Minibinder design against a Chthonomonadales ribonuclease HI

The target was a ribonuclease HI family protein from Chthonomonadales, possibly a single domain of it. The site spanned two stretches of helix and the neighbouring strands. Nothing was measured in the laboratory: all structures and outcomes are computational predictions.

Target sequence: MSLSQTGGSEKKVGESTSKFWKAWVDGAARGNPGPAGIGVHIEDADGKVLKEVGEPLGRTTNNVAEYSAMVRALEEALALGCAHLLVYTDSELMAHQINGKYAVKAVHLKPMFARVQQLLAHFDSVKVQHVRRELNKKADALSNVGADAVQ

Starting binder, 72 residues: MSEEEERRLFERLVRAFRERIERLPEDKQREYYEALEIMESLFEGPPRYAREVYLLYAIFFARHLREDVDSQ

The predicted pose of the binder on its target:
């Protein structure tokens, strides 16, 4: 998989257990636009939960909420010292945009897309992967807590 | 760094961006006004994101809106 290339050559990686941390992200909006929240769940390579975020975002669109959750997850993982990250989202559109399969044409998504690309470049290895909603339940629940807290 | 100072800075940037958008062809203006509305809505959300949203959109607008205006 050549997606581990994030703007530079990769160096040799560690040899102990699996080195990839995992993050699950989800954005929820009640309407398009409407009350929105983000959900982020991060585990280290051994499956230990390191961070959970379920926060209101304000009023916005579904896709902005999805991108906001992605930005937050990447920021939190980097702050925790993650070098190798696998990120799961149930947004097929966002996953394909980030992976270069679909163009980002909407002007309002371009700043967040650019920020995601900047953040991805800081990891030694990072993969963004679409998963079915049933495999993203914790992030989904967290994002709904966030959306429900919006006034 | 106070919420009041952040709001004043945000308002100045929004005013500047509106002035630049007005110099674009009409068919491009709609999508930039749409982006401004989203930025404004997110700024009114939780304070944690107000500064980050403002900076992300400010950088984007300064780079891409200038390029669109200059390409006329």
């Amino acid at each position: 998989m050549s997606l581990s290339q994030t703007g530079g050559s990769e160096k040799k990686v560690g040899e102990s257990t699996s080195k990839f941390w995992k993050a699950w992200v989800d954005g929820a909006a009640r309407g398009n636009p409407g009350p929105a929240g983000i959900g982020v769940h991060i585990e280290d390579a051994d499956g230990k939960v390191l961070k959970e975020v379920g926060e209101p975002l304000g009023r916005t669109t579904n896709n902005v909420a999805e991108y906001s959750a992605m930005v937050r997850a990447l920021e939190e993982a980097l702050a925790l010292g993650c070098a190798h990250l696998l990120v799961y989202t149930d947004s097929e559109l966002m996953a394909h945009q980030i992976n270069g399969k679909y163009a980002v044409k909407a002007v309002h998504l371009k700043p967040m897309f650019a920020r995601v690309q900047q953040l991805l470049a800081h990891f030694d290895s990072v993969k963004v992967q679409h998963v079915r909603r049933e495999l993203n339940k914790k992030a989904d629940a967290l994002s709904n807590v966030g959306a429900d807290a919006v006034q | 760094m106070s919420e009041e100072e952040e709001r004043r800075l945000f308002e100045r940037l929004v005013r500047a961006f509106r002035e630049r958008i007005e110099r674009l062809p009409e068919d491009k203006q709609r999508e930039y006004y749409e982006a401004l509305e989203i930025m404004e809505s997110l700024f009114e959300g939780p304070p944690r994101y107000a500064r980050e949203v403002y900076l992300l959109y400010a950088i984007f607008f300064a780079r891409h809106l200038r390029e669109d205006v200059d390409s006329q």

The binder met the target through its second and third helices and the loop between them. Each trial was compared with the parent sequence, the best design up to that point, and its substitutions were kept only if it ranked better. Residues belong to the binder unless assigned to the target.

1. E31K, I38V and L42Y, all in helix 2, ranked far worse. In the parent, E31 had rested on target V107, I38 on target V64 and H108, and L42 on target L57 and T60. The variant could not be docked reliably, so the charge reversal, the smaller side chain and the added ring could not be judged separately.

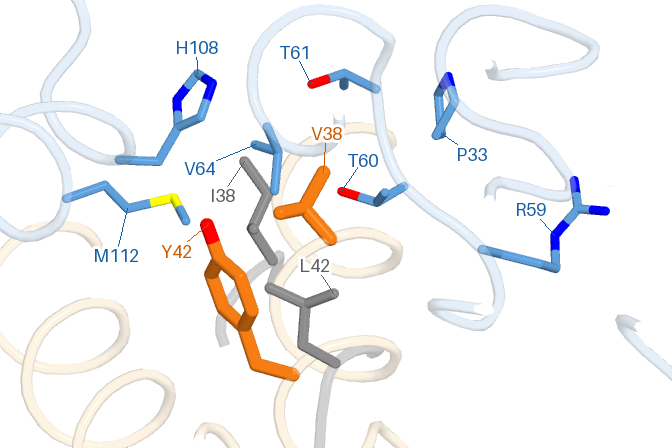
I38V and L42Y near target T60, V64 and H108, with old side chains gray, new ones orange and target residues blue. Here and below, any dashes link polar atoms that lie close in one sampled model; the discussion ignores those that don't recur across predictions.

2. Y49F and F60W, in helix 3, were predicted to be highly advantageous and entered the parent sequence. Y49 had packed only against target L57, whereas F49 also reached target I38, S68, V71 and R72. Shedding the hydroxyl may have let the ring settle into this largely nonpolar patch. W60 presented a broader ring to the same target V107, K110 and P111. Elsewhere, E34 gained contact with target H108, and V53 with target M112.

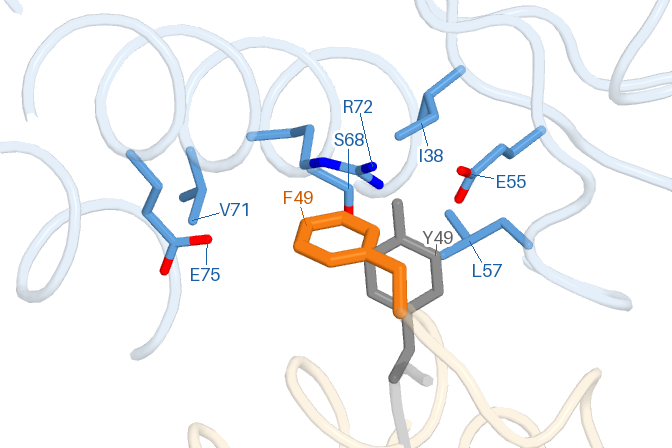
Y49F among target I38, L57, S68, V71 and R72.

3. With A50Y and Y57V in helix 3, computed binding went down sharply. A50 had lain against target L57, perhaps with little room for a ring. Y57 had hydrogen-bonded to the backbone of target H108 and covered target H108, P111 and M112, a role for which valine lacks both hydroxyl and reach. No dependable pose emerged.

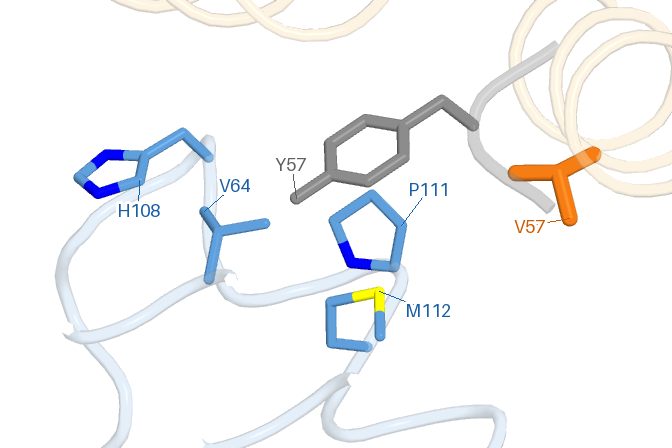
Y57V, overlaid on the parent's pose, near target H108, P111 and M112.

4. Y32I and W60F were predicted to be very damaging. Both original rings had touched target V107, and W60 also lay across target K110 and P111. Shrinking both may have left too little cover at this end of the site, although the variant's placement was too uncertain to tell.

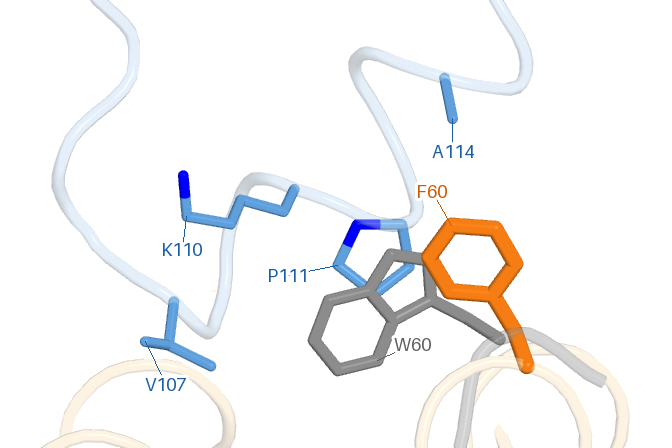
W60F, overlaid on the parent's pose, near target V107, K110 and P111.

5. The E34N and Y57F variant was predicted to bind much more weakly. N34 only grazed target H108, against which E34 had packed. F57 kept the tyrosine's packing but had no hydroxyl to bond with the backbone of target H108, a plausible cost. F49 also slipped off target V71, while L56 gained target M112.

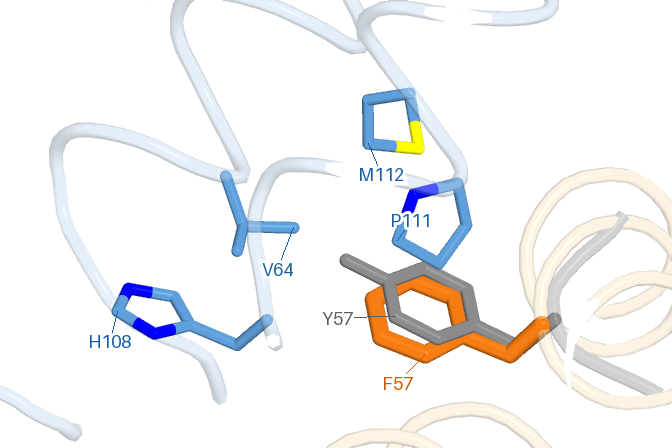
Y57F beside target H108, P111 and M112.

6. F49L, L56A and Y57F ranked far below the parent, with no reliable pose. Together they removed the ring that had filled the patch around target V71, most of the side chain lying on target R115, and the hydroxyl bonded to target H108. Any of these losses in helix 3 could have mattered.

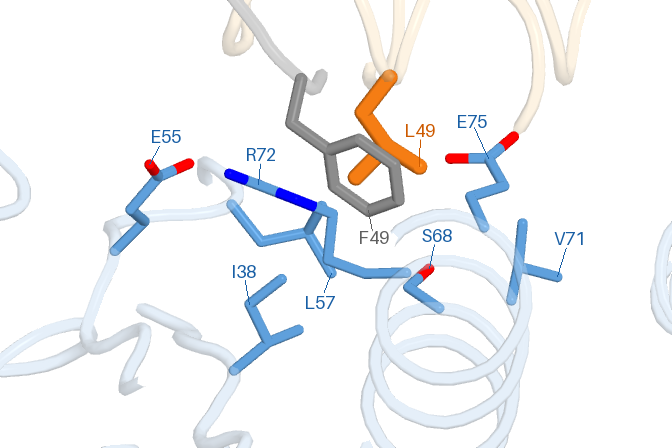
F49L near target I38, L57, S68, V71 and R72.

7. Y32K, I38P and L42I were predicted to be severely harmful. The original residues had packed on target V107, target V64 and H108, and target L57, respectively. No trustworthy complex was obtained. Proline cannot donate a backbone hydrogen bond and may have distorted helix 2, while lysine put a charge beside a nonpolar contact.

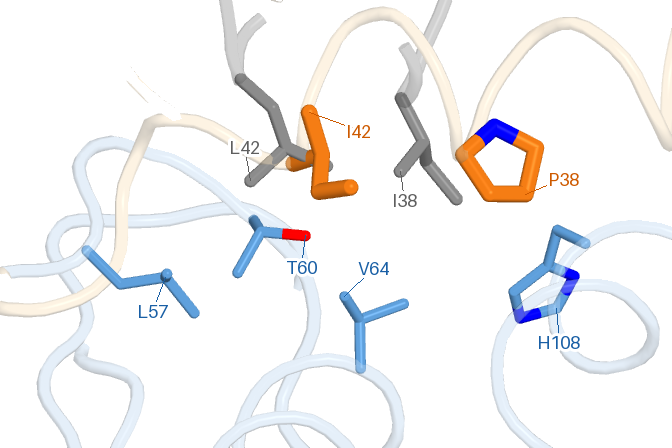
I38P and L42I, overlaid on the parent's pose, near target L57, V64 and H108.

8. Computed binding fell with S41G, F49Y and W60F. G41 made a backbone-to-backbone hydrogen bond with target R59, which S41 had only brushed. Y49 hydrogen-bonded to target E55 and R72 but lost packing on target S68, V71 and R72, and F60 lost target V107. E34 left target H108, and R48 gained a salt bridge to target E75. The new polar contacts apparently did not repay the lost packing.

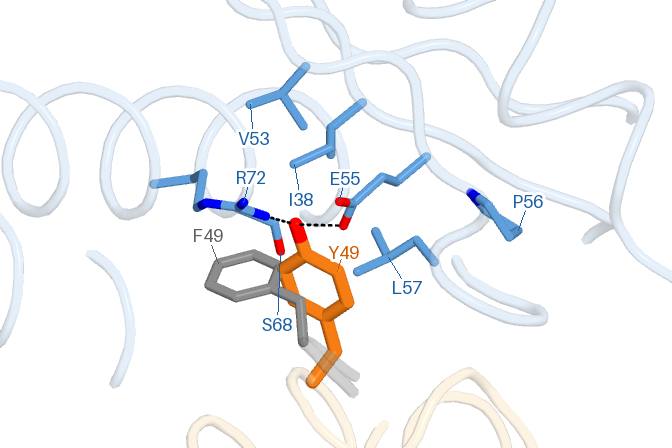
F49Y among target I38, E55, L57 and R72.

9. E34D, L42I and L56F ranked much worse. E34 had packed on target H108, L42 on target L57, and L56 on target R115. The replacements were shorter, branched closer to the backbone and bulkier, respectively. Without a credible pose, the contacts could not show which change was poorly accommodated.

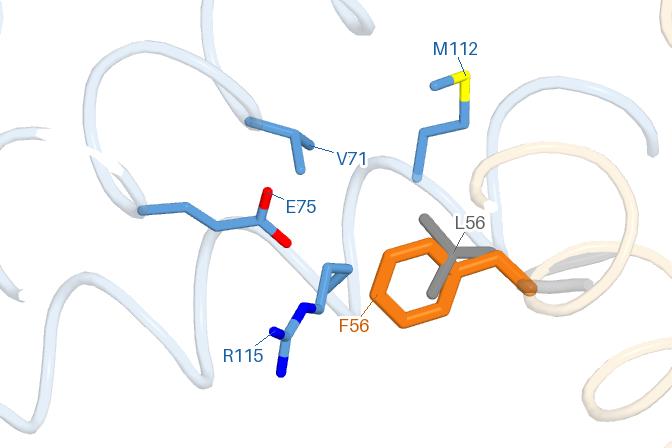
L56F near target V71, M112 and R115.

10. Y32L and S41Q, in helix 2, were predicted to be strongly damaging, and docking was again uncertain. Y32 had packed on target V107, whereas S41 had scarcely reached target R59. Loss of the ring therefore seemed the likelier cause, though it was not tested alone.

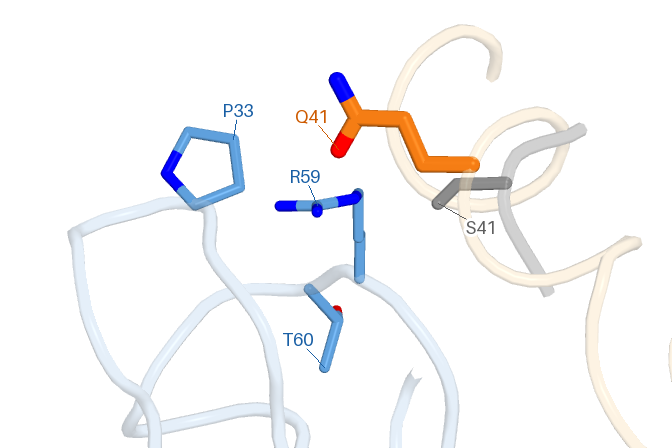
S41Q, overlaid on the parent's pose, near target R59 and T60.

11. With I38V and W60F, the design was predicted to bind more weakly. V38 still met target V64 and H108, and F60 still met target V107, K110 and P111, although P46 lost target L57. The smaller side chains may simply have buried less surface against the same partners.

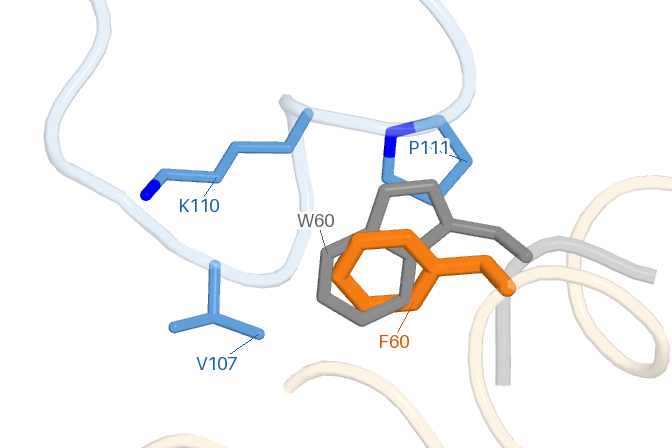
W60F against target V107, K110 and P111.

12. F49W and W60S sent computed binding far down. Tryptophan may have been too large for the patch F49 had occupied between target I38 and R72, and serine could hardly replace a ring spanning target V107, K110 and P111. The binder had no well-defined position in which to check either idea.

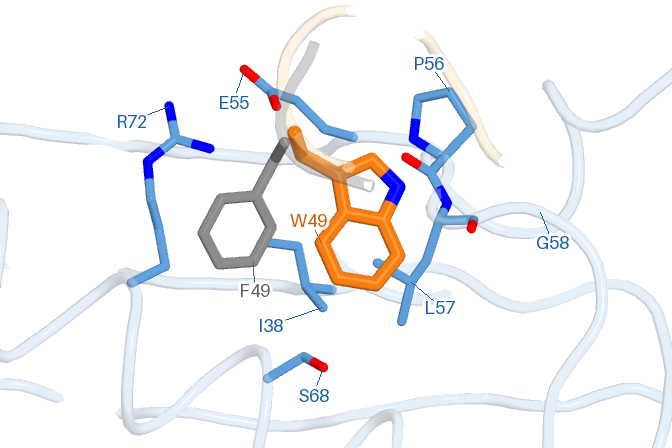
F49W, overlaid on the parent's pose, near target I38, L57, S68 and R72.

13. E34K, G45D and L56M ranked far worse. M56 added target V71 and M112 to its contact with target R115, but K34 nearly lost target H108, and D45 lost glycine's slight contact with target L57 and G58. P47 took over from P46 on target P56 and L57, suggesting that replacing the flexible glycine had shifted the loop.

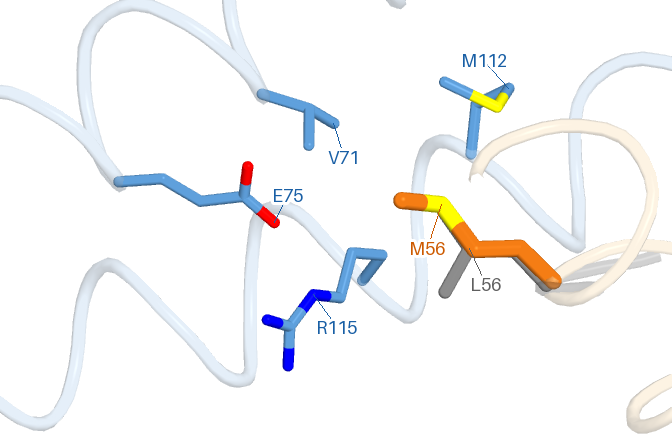
L56M near target V71, M112 and R115.

14. E31D and V53L were predicted to be helpful, and both were carried forward. D31 kept the contact with target V107. In helix 3, L53 reached target S68 as well as M112, and L56 gained target M112, while E34 and Y57 stopped packing on target H108. Leucine's greater reach and preference for helices offered a plausible, though unisolated, explanation.

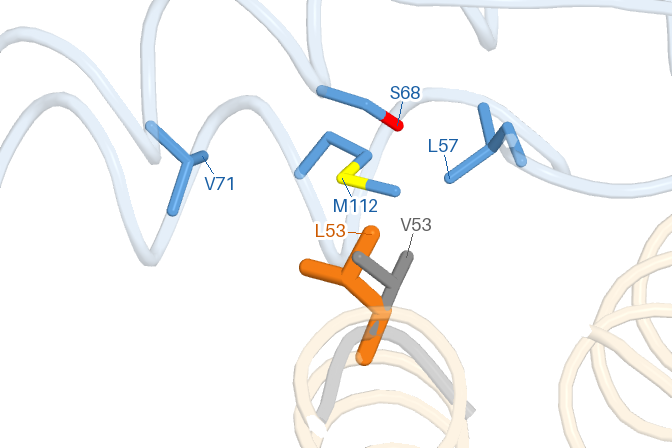
V53L near target S68, V71 and M112.

15. Computed binding went up with P47T, Y54F and L56V, which joined the parent sequence. In the loop, P47 had made no lasting contact, whereas T47 packed on target E55 and P56, and P46 gained target G58. V56 kept target P111 and R115 but lost M112, and position 54 had no consistent target contact before or after. A better-seated loop may have accounted for the gain.

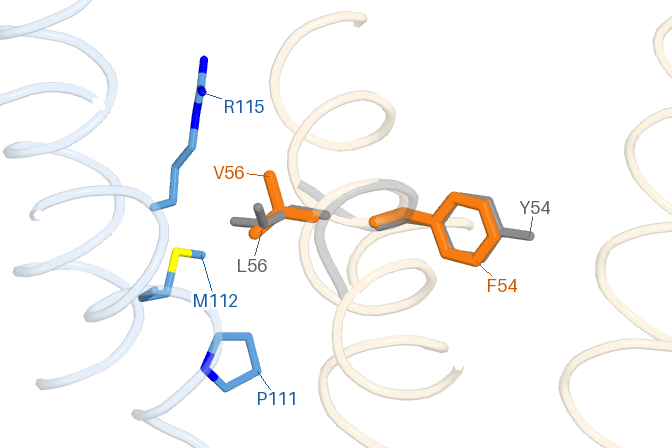
L56V and Y54F, with target P111, M112 and R115.

16. E6K and E52R were predicted to be tolerated, leaving the ranking about level and the parent unchanged. Position 6, in helix 1, stayed off the target. E52 had sat near the like-charged target E75, and R52 formed a salt bridge with it. The contacts did not explain why this brought no gain.

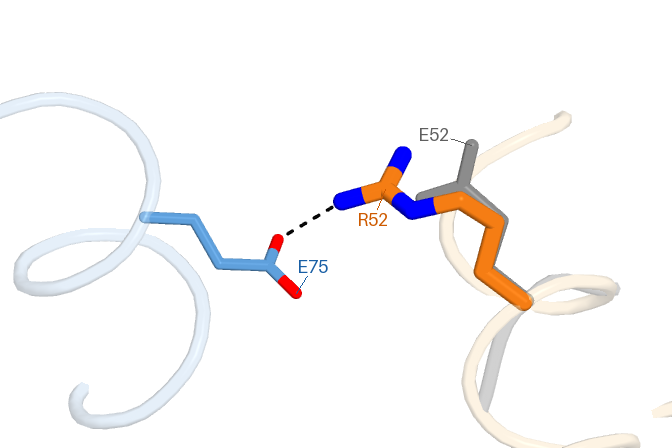
E52R beside target E75.

17. The Y32F and E52D variant was predicted to bind far more weakly and had no dependable pose. F32 lacked only the hydroxyl of the tyrosine that had packed on target V107. D52 kept the negative charge found near target E75, on a side chain less suited to helices. The parent's contacts did not account for so large an effect.

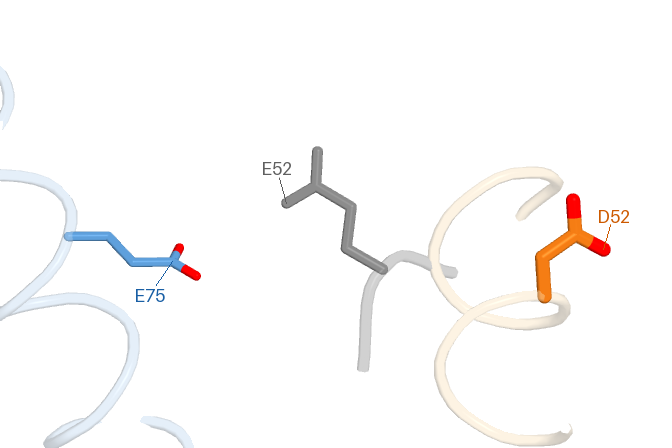
E52D, overlaid on the parent's pose, near target E75.

18. E40A and S41Q were predicted to be harmless but no improvement, and were not kept. Position 40 made no regular target contact. Q41 traded the serine's hydrogen bond to the backbone of target R59 for a hydrogen bond and packing with target T60. This cast further suspicion on Y32L in trial 10, although the parent had since changed.

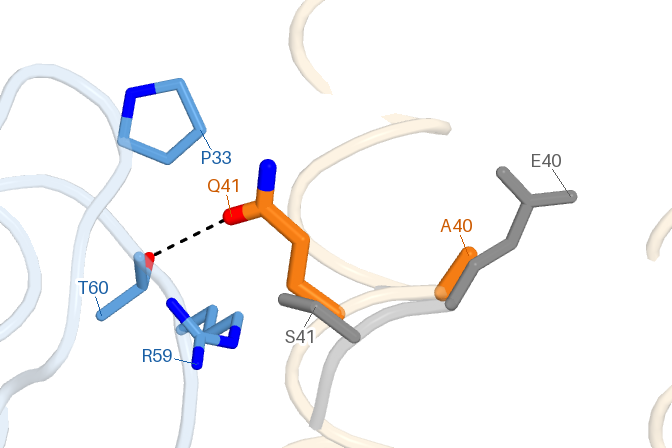
S41Q and E40A, with target R59 and T60.

19. L42M, G45P and F49Y ranked worse. M42 exchanged packing on target L57 for a backbone hydrogen bond with target R59, which S41 and E44 also bonded. P45 made only glancing contacts, and P46 lost target P56, L57 and G58. Y49 hydrogen-bonded to the backbone of target S68 and R72 but left target V71. Extra hydrogen bonds again seemed not to offset lost packing.

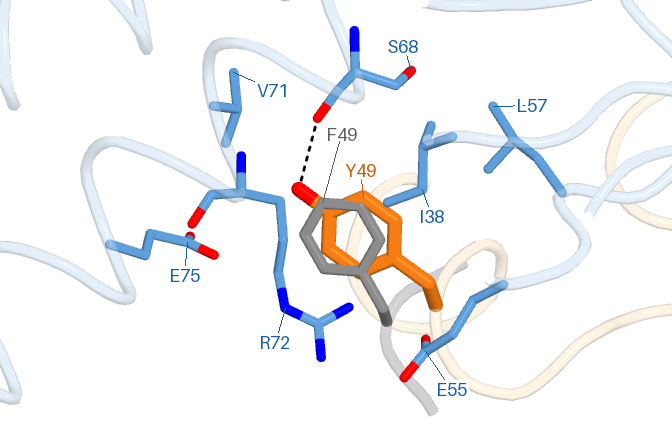
F49Y among target I38, S68, V71 and R72.

The best design came from trial 15 and carried E31D, P47T, Y49F, V53L, Y54F, L56V and F60W. It ranked far better than the start, with a confidently predicted interface.

Final sequence: MSEEEERRLFERLVRAFRERIERLPEDKQRDYYEALEIMESLFEGPTRFARELFLVYAIWFARHLREDVDSQ

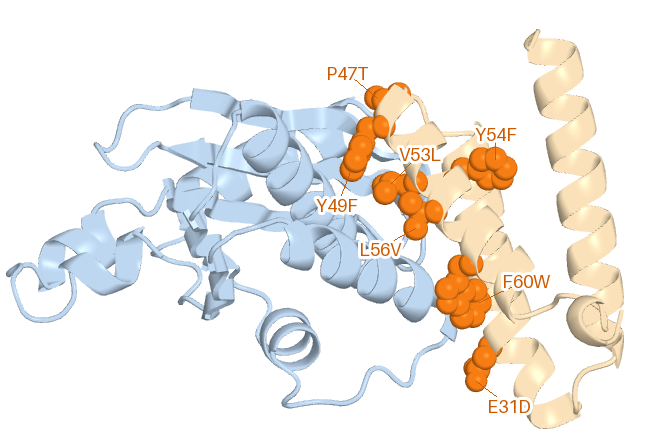
The final complex, with the target pale blue, the binder pale orange and side chains differing from the start as orange spheres.

The predictions favored close, largely nonpolar packing along helix 3: phenylalanine at 49 against target I38, S68, V71 and R72; leucine at 53 against target S68, V71 and M112; and tryptophan at 60 across target V107, K110 and P111. Tyrosine at 57 combined packing with a hydrogen bond to the backbone of target H108, while valine sufficed at 56. In helix 2, the favored designs kept Y32 on target V107, I38 on target V64 and H108, and L42 on target L57. The loop did best with G45, P46 and T47, the latter two lying along the target strand from E55 to G58.

The predictions argued against replacing Y32, G45, F49 or Y57, shrinking I38 or W60, and trading packing for polar contacts. Positions 41 and 52 accepted glutamine and arginine without benefit. Because substitutions always came in groups, each preference for a single position remained an inference.